The site considered here on arsenate reductase poses a problem of mixed chemistry. A helical face rich in glycine and alanine offers little to grip, and it lies among aspartates, arginines and a loop bearing aromatic rings. A binder must cover the shallow nonpolar surface while accommodating charges of both signs.

The target sequence is: MTTAAAITKPTVLFICQHNAGRSQLGAHLLDVVAPGEFVSTSAGLKPAAEINPVVAESLHELGVDTSAARPRLVTEDDLADADVVVVMKPGLALPGPVAGRLVEWEFPNPEEWDLDGVRGMRDAVAAQVRELAADLTAAR

The starting design, a nanobody, is: QLQLVESGGGLVQAGGSLRLSCTASGSADYMGWFRQGPGKEREFVAVIDVEKRKPYYVDSVKGRFTISRDNAKNTLYLQMNSLKSEDTAVYYCAAFSTREPLYDYWGKGTRVTVSS

Folding the sequences together gives this model.
């Protein structure tokens, strides 16, 4: 008797320029709105040294632990392996082709925003991530 | 349930102006405008902290668009000046609460078409 194949969770990769704000929000908020349903990850084209502290604070307000969040460089393998790639602004110069689904969003860079602005953007990203999660679940 | 009703969309020539309005049936911590162009995902335009009246914009509209709110009328505005063809979209009013489990409310949208 053949064993049923293991069902793997889709991988969703969020990309912004520095992997310190927008893509960190996307990846963490996907886990908040759809816990356990996806492999959520993020990367950047020119990674910062650390997650933006105001972005981290906005996530901590939701009970999200960001202590392991480390900006990292996006690779060709990341793009080949992801089932869904979400770019947080149009026109990012990706290092290779996207094998799966490419989703293009546009969110402003929150680098110089205070916590009030970041809260507003966090909640806007969460709404868009919730819609994405529902769409991906319905497609399976 | 918070109801949001947008108005003020229409056809305008490039370089022109429009003012969008959004009447809300209640209050929220943040309100904002989003837009969806043909064949594109919905994108952030502007958000305002309702209490502090501090606005935040996407870079492509800075200096051209102004978000504001009339608290007495419970109405959010988007003044759009120096309109460009890439501003063509359905514009949505949204409201958010920071204290509830990622609560968000959306209007049905108002269409803006910028002709060249």
């Amino acid at each position: 008797m053949t064993t049923a194949a293991a069902i793997t969770k889709p991988t969703v990769l969020f990309i912004c320029q520095h992997n310190a704000g927008r893509s960190q929000l996307g990846a963490h908020l996907l886990d908040v709105v759809a816990p356990g349903e996806f492999v959520s990850t993020s990367a950047g084209l020119k990674p910062a040294a650390e997650i933006n502290p105001v972005v981290a604070e906005s996530l901590h307000e939701l009970g999200v632990d960001t202590s392991a969040a480390r900006p990292r460089l996006v690779t060709e393998d990341d793009l080949a392996d992801a089932d869904v790639v979400v770019v947080m602004k149009p026109g990012l110069a990706l290092p290779g082709p996207v094998a799966g689904r490419l989703v293009e969003w546009e969110f402003p860079n929150p680098e110089e925003w205070d916590l009030d602005g970041v809260r507003g953007m966090r909640d806007a990203v969460a709404a868009q991530v919730r819609e994405l999660a529902a769409d991906l679940t319905a497609a399976r | 349930q918070l109801q949001l009703v947008e108005s003020g969309g229409g056809l305008v020539q490039a370089g022109g102006s429009l003012r969008l309005s959004c009447t809300a049936s209640g209050s929220a911590d943040y309100m904002g405008w989003f837009r969806q162009g043909p064949g594109k995902e919905r994108e952030f335009v502007a958000v305002i902290d309702v209490e502090k009246r501090k606005p935040y914009y996407v870079d492509s509209v800075k200096g051209r668009f102004t978000i504001s709110r009339d608290n007495a009328k419970n109405t959010l505005y988007l003044q759009m000046n120096s309109l460009k063809s890439e501003d063509t979209a359905v514009y949505y009013c949204a409201a958010f609460s920071t204290r509830e489990p990622l609560y968000d409310y959306w209007g049905k949208g108002t269409r803006v078409t910028v002709s060249s």

Every structure and binding outcome described here is computed rather than measured. Residues are numbered sequentially along each chain, without an antibody numbering scheme. Each candidate is made from, and compared with, the running best, initially the starting design.

## Candidate 1: K52V+Y56N

K52V+Y56N is predicted to weaken binding greatly. In the starting design, binder Lys52 forms a salt bridge with target Asp116, while binder Tyr56 lies against the target's Trp113, Asp116 and Gly117 and hydrogen-bonds to Asp114 and the Gly117 backbone. The substituted nanobody cannot be placed reliably on the target. Losing the charge, the ring or both may be responsible.

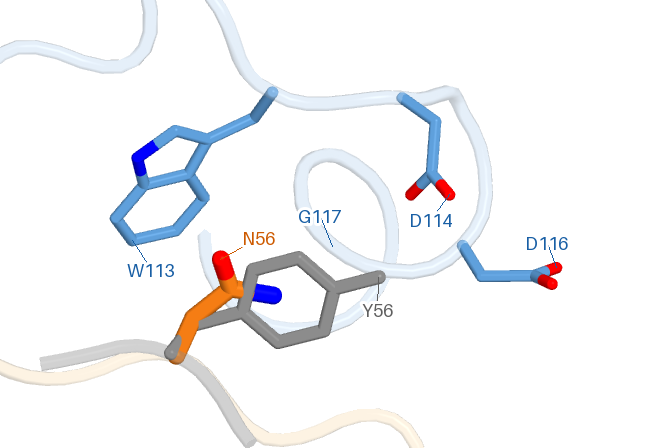
Y56N beside target Trp113, Asp114, Asp116 and Gly117, with the old side chain gray, the new one orange and target residues blue. Throughout, dashed lines are the polar contacts of just the one model drawn; a bond that most other predictions lack is treated as absent in the text.

## Candidate 2: Y56M+D104M

With Y56M+D104M, the modelled interaction gets much weaker, and again no dependable binding geometry emerges. Methionine supplies neither the ring and hydroxyl of binder Tyr56 nor the charge that pairs binder Asp104 with target Arg130. Suspicion falls on the tyrosine, lost in both candidates, although neither replaces it alone.

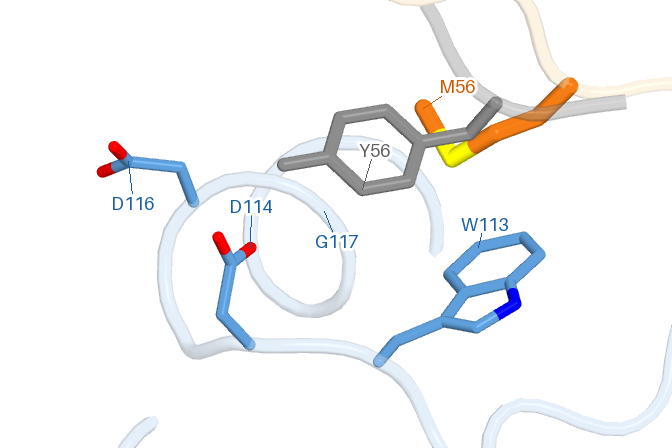
Y56M beside target Trp113, Asp114, Asp116 and Gly117.

## Candidate 3: F96L+T98S+D104F

The combination F96L+T98S+D104F is predicted to weaken binding. Binder Leu96 keeps the contacts with target Asp123 and Ala124, and Ser98 exchanges packing against target Arg119 for a backbone hydrogen bond to Asp123. Binder Phe104 covers target Ala126, Ala127 and Arg130 but gives up the salt bridge. Here the added nonpolar contact apparently fails to repay the losses.

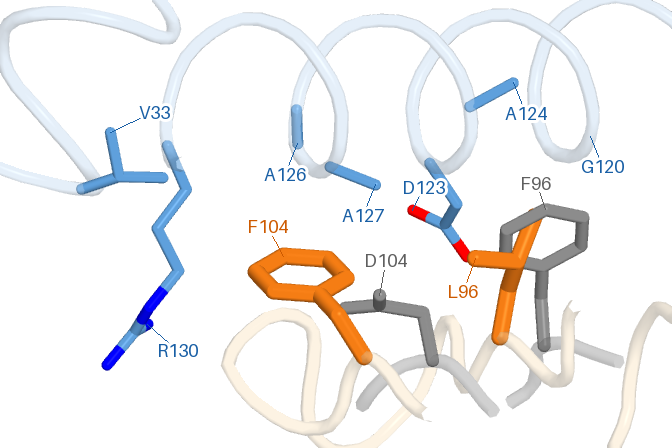
D104F and F96L near target Asp123, Ala124, Ala126, Ala127 and Arg130.

## Candidate 4: P101D+D104I

The modelled interaction gets weaker with P101D+D104I. Binder residue 101 only grazes target Arg130, whether proline or aspartate. Binder Ile104 still meets target Ala127 but cannot pair with Arg130, and binder Phe96 loses target Ala124. The relocated negative charge thus forms no replacement salt bridge, a plausible reason for the decline.

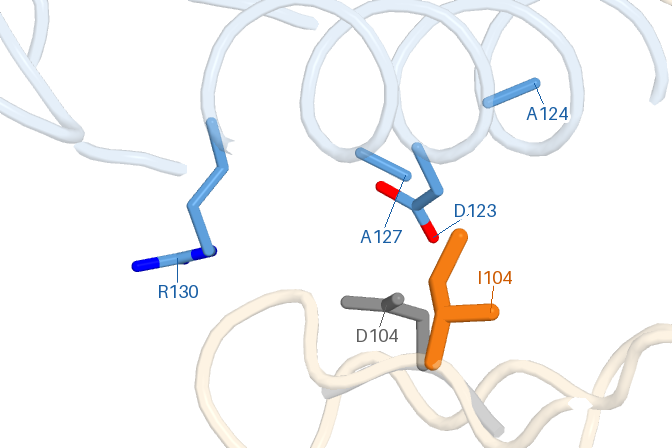
D104I near target Ala127 and Arg130.

## Candidate 5: Y30F+D49S

Y30F+D49S is predicted to strengthen binding and becomes the running best. Binder Asp49 holds a negative charge near target Asp116, whereas the neutral serine merely brushes that residue. Binder Phe30 retains the tyrosine's packing against target Arg119 and Gly120 and adds Asp116. Relief of repulsion is a reasonable explanation, though its share cannot be separated from that of the ring.

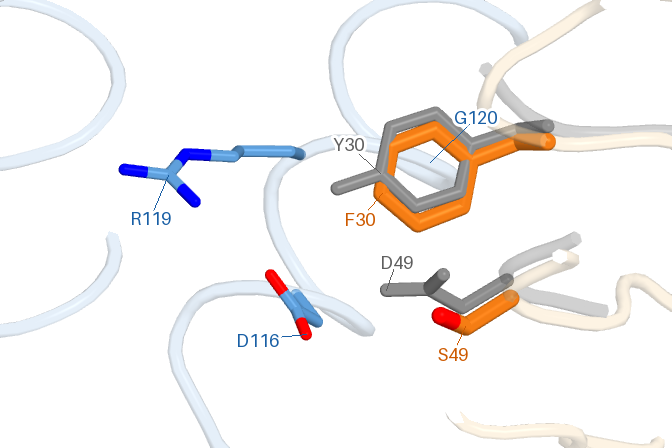
Y30F and D49S beside target Asp116, Arg119 and Gly120.

## Candidate 6: E100I+D104F

Under E100I+D104F, the modelled interaction gets weaker. Binder residue 100 makes no lasting target contact in either form. Binder Phe104 spreads over target Asp123, Ala126, Ala127 and Arg130, again at the expense of the salt bridge. The cost could lie in that exchange or in an indirect effect of isoleucine on the binder's loop.

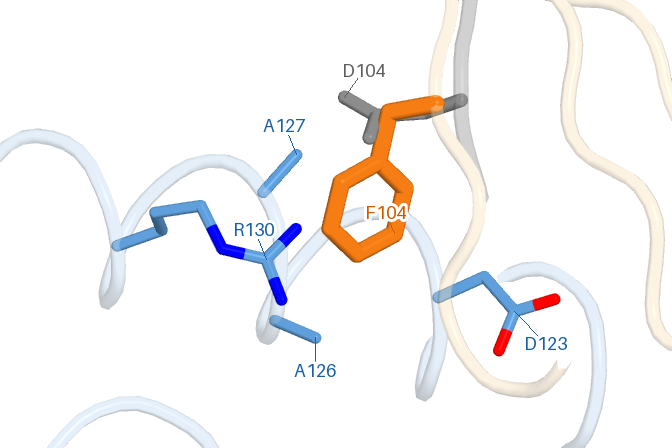
D104F near target Asp123, Ala126, Ala127 and Arg130.

## Candidate 7: F96L+E100I+D104F

F96L+E100I+D104F is also predicted to weaken binding. Binder Leu96 keeps target Asp123 but loses Ala124, Phe104 reaches only target Ala127, and Ile100 finds no steady partner. Two salt bridges disappear, from binder position 104 to target Arg130 and from binder Lys52 to target Asp116, with no new packing to compensate.

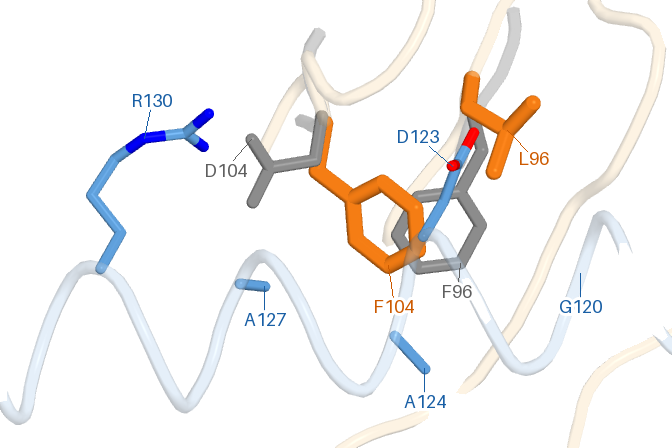
D104F and F96L near target Asp123, Ala124, Ala127 and Arg130.

## Candidate 8: Y56I+D104M

Y56I+D104M makes the modelled interaction much weaker. Binder Ile56 still rests against target Trp113 and Gly117, but the tyrosine's hydrogen bonds to Asp114 and the Gly117 backbone are gone. Binder Met104 likewise keeps target Ala127 while losing the Arg130 salt bridge. Retaining nonpolar contact seems insufficient when both sets of polar interactions are removed.

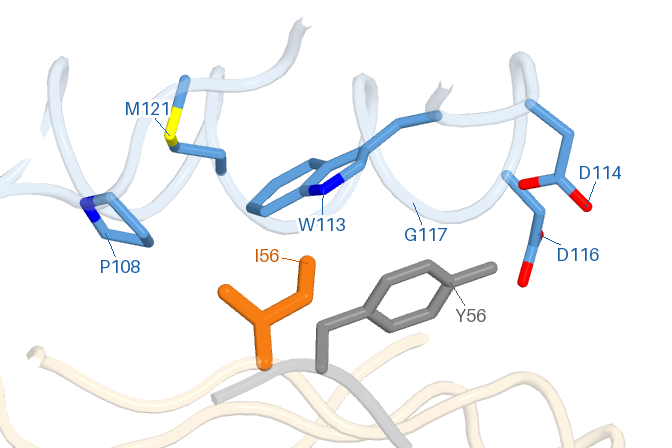
Y56I among target Pro108, Trp113, Asp114 and Gly117.

## Candidate 9: P55G+F96L+D104F

P55G+F96L+D104F is predicted to strengthen binding, and all three substitutions are carried forward. The nanobody shifts on the target, with its Leu96 against target Asp123 and its Phe104 across Asp123, Ala126 and Ala127. Binder Met31 and Val47 gain contacts with target Asp123 and Gly120, respectively, while binder Phe30 leaves its former partners.

Binder residue 55 makes no steady contact before or after. Glycine permits backbone conformations that proline forbids, and may allow a fit that suits Leu96 and Phe104. Candidate 7, which has the same parent and shares that pair, supports this reading, although its additional E100I clouds the comparison.

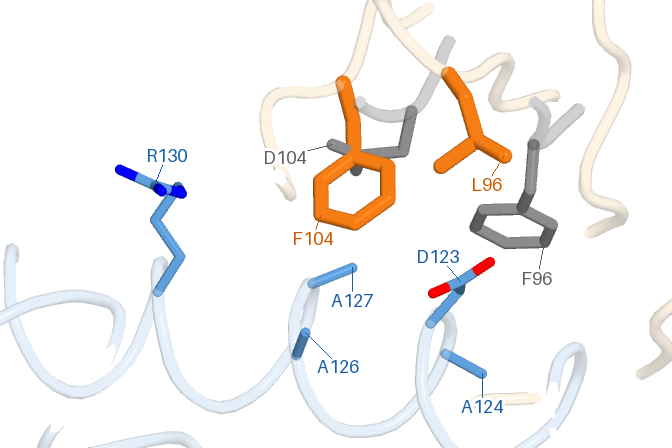
D104F and F96L near target Asp123, Ala124, Ala126, Ala127 and Arg130.

## Candidate 10: S49N+L96F

With S49N+L96F, the modelled interaction gets far weaker. Binder Asn49 touches and hydrogen-bonds to target Asp116, as the serine now does, and Phe96 regains target Ala124, so the local contacts do not explain the result. The nanobody moves again, however, losing contacts that include the salt bridge from its Arg42 to target Glu131. One or both larger side chains may disturb the new fit.

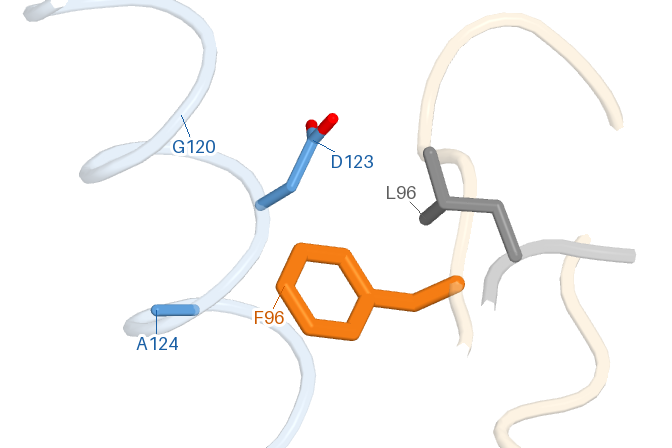
L96F beside target Gly120, Asp123 and Ala124.

## Candidate 11: V50I+R99G

The modelled interaction gets stronger with V50I+R99G, which becomes the running best. Binder residue 50 keeps its backbone hydrogen bond to target Asp116, and residue 99 has no persistent partner in either form. Elsewhere, binder Phe30 settles onto target Asp123 and Ala124, while binder Met31 leaves Asp123 and binder Arg42 loses its salt bridge. The benefit appears indirect, perhaps arising from altered loop shape.

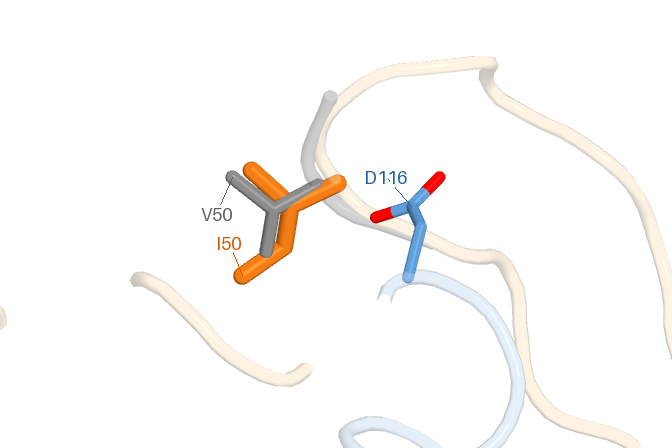
V50I beside target Asp116.

## Candidate 12: K52Y+R53H

K52Y+R53H leaves predicted binding essentially unchanged and is not retained. Binder Lys52 now pairs with target Asp114. Tyrosine gives up that bridge, keeps the backbone hydrogen bond to target Asp116 and adds packing there, while binder residue 53 remains marginal. The new packing may offset the loss of this bridge and of another between binder Glu51 and target Arg119.

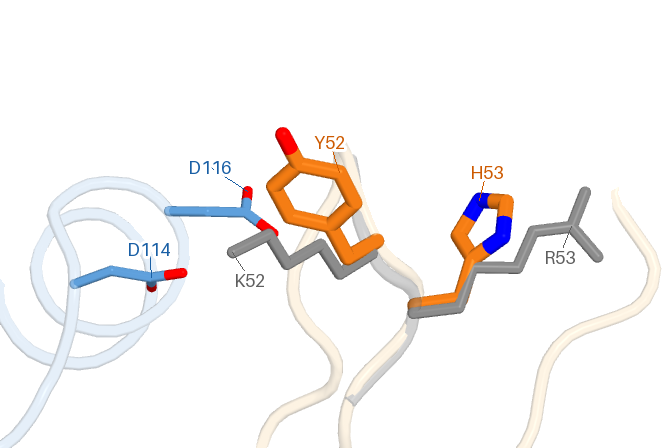
K52Y and R53H beside target Asp114 and Asp116.

## Candidate 13: R53L+F104E

R53L+F104E is predicted to weaken binding. Binder Glu104 restores a salt bridge to target Arg130 but relinquishes Asp123 and Ala126, and Leu53 loses the arginine's faint contact with target Asp116. Binder Phe30 slides back to target Asp116, Arg119 and Gly120, and binder Ile50 loses its hydrogen bond. The recovered charge pair seems not to compensate for this rearrangement, which either substitution could cause.

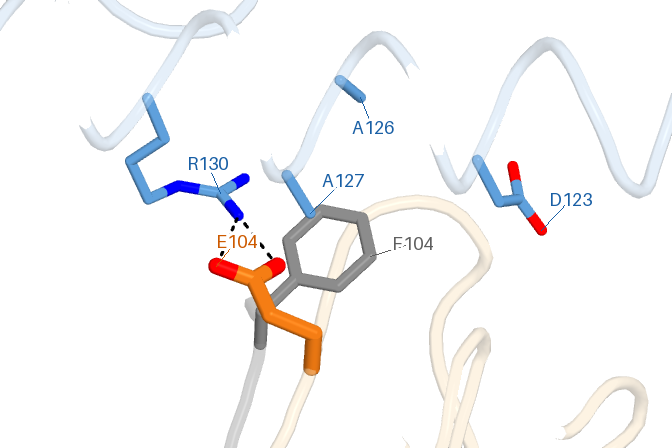
F104E near target Asp123, Ala126, Ala127 and Arg130.

## Candidate 14: L96K+L102D

After L96K+L102D, the modelled interaction is about as strong as before, so the running best stands. Binder Lys96 forms a salt bridge with target Asp123 but approaches the like charge of Arg122. Binder Asp102 preserves the backbone hydrogen bond to target Arg130 while losing the leucine's packing against Val32 and Leu62. Gains and losses may cancel, or each may be small.

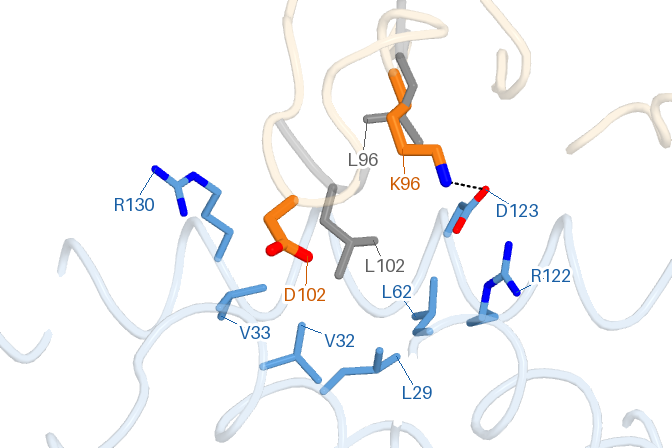
L102D and L96K near target Val32, Leu62, Arg122, Asp123 and Arg130.

## Candidate 15: I50V+E51K

I50V+E51K is predicted to weaken binding sharply. Binder Glu51 forms a salt bridge with target Arg119 and a backbone hydrogen bond to Asp116, whereas lysine holds no stable contact. Binder residues 50 and 52 also lose their backbone bonds to Asp116, and Phe30 leaves target Asp123 and Ala124. Since valine supports the bond from position 50 in an earlier running best, the charge reversal near Arg119 is the likelier cause.

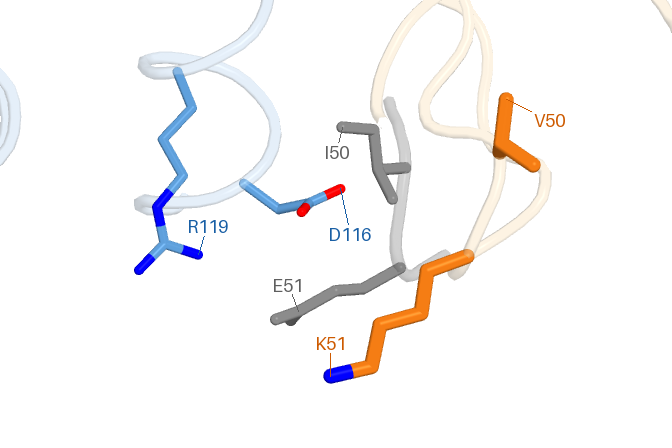
E51K and I50V beside target Asp116 and Arg119.

## Candidate 16: F30Y+R53L

With F30Y+R53L, the modelled interaction gets much weaker. Binder Tyr30 abandons target Asp123 and Ala124, hydrogen-bonding to Asp116 and lying against Arg119 and Gly120. Binder Leu53 has no steady contact, and Ile50 and Glu51 lose their backbone bonds to target Asp116. The hydroxyl may compete for that aspartate, but R53L also accompanies a similar rearrangement in candidate 13 and may contribute.

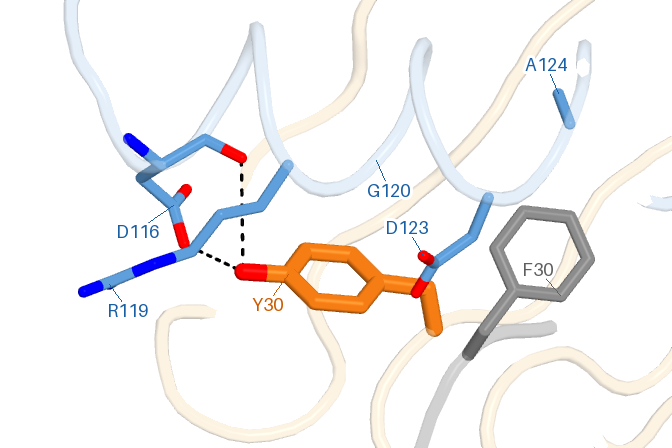
F30Y among target Asp116, Arg119, Gly120, Asp123 and Ala124.

## The resulting design

The best design overall is candidate 11, which carries Y30F+D49S+V50I+P55G+F96L+R99G+D104F. Its interface is modelled with confidence, and it is predicted to bind far more strongly than the starting design.

Its sequence is: QLQLVESGGGLVQAGGSLRLSCTASGSADFMGWFRQGPGKEREFVAVISIEKRKGYYVDSVKGRFTISRDNAKNTLYLQMNSLKSEDTAVYYCAALSTGEPLYFYWGKGTRVTVSS

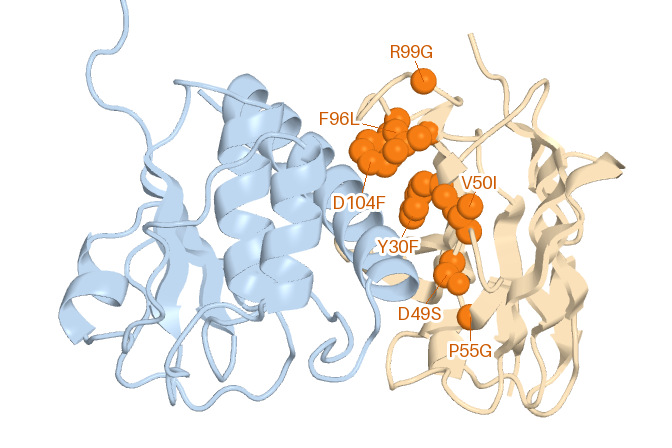
The final complex, with the target pale blue, the binder pale orange and side chains that differ from the start as orange spheres.

Along the target helix, the predictions favor broad hydrophobic cover. Binder Phe30, Phe34, Val47, Leu96, Phe104 and Trp106 lie over the face running from target Gly120 to Ala127, and binder Phe44 extends the cover to target Phe107 and Pro108. Of these, the binder's Phe34, Phe44, Val47 and Trp106 are never varied, so their importance is inferred from contacts alone. Leu96 and Phe104 come out ahead only alongside Gly55; with Pro55, every candidate that removes the binder's Asp104 fares worse.

Around target Asp116, the predictions favor a small neutral hydrogen-bonding side chain at binder position 49, backbone hydrogen bonds from positions 50 to 52, and glutamate at 51 to meet target Arg119. They also favor keeping binder Tyr56 against target Trp113 and Gly117, and keeping Ile50 together with Gly99. Binder positions 52 and 102, whose backbone bonds survive substitution, appear more tolerant. The changes to avoid, each tested only in combination, are replacing Tyr56, placing a positive charge at 51, enlarging residues 49 and 96 together, and pairing Leu53 with either Tyr30 or Glu104.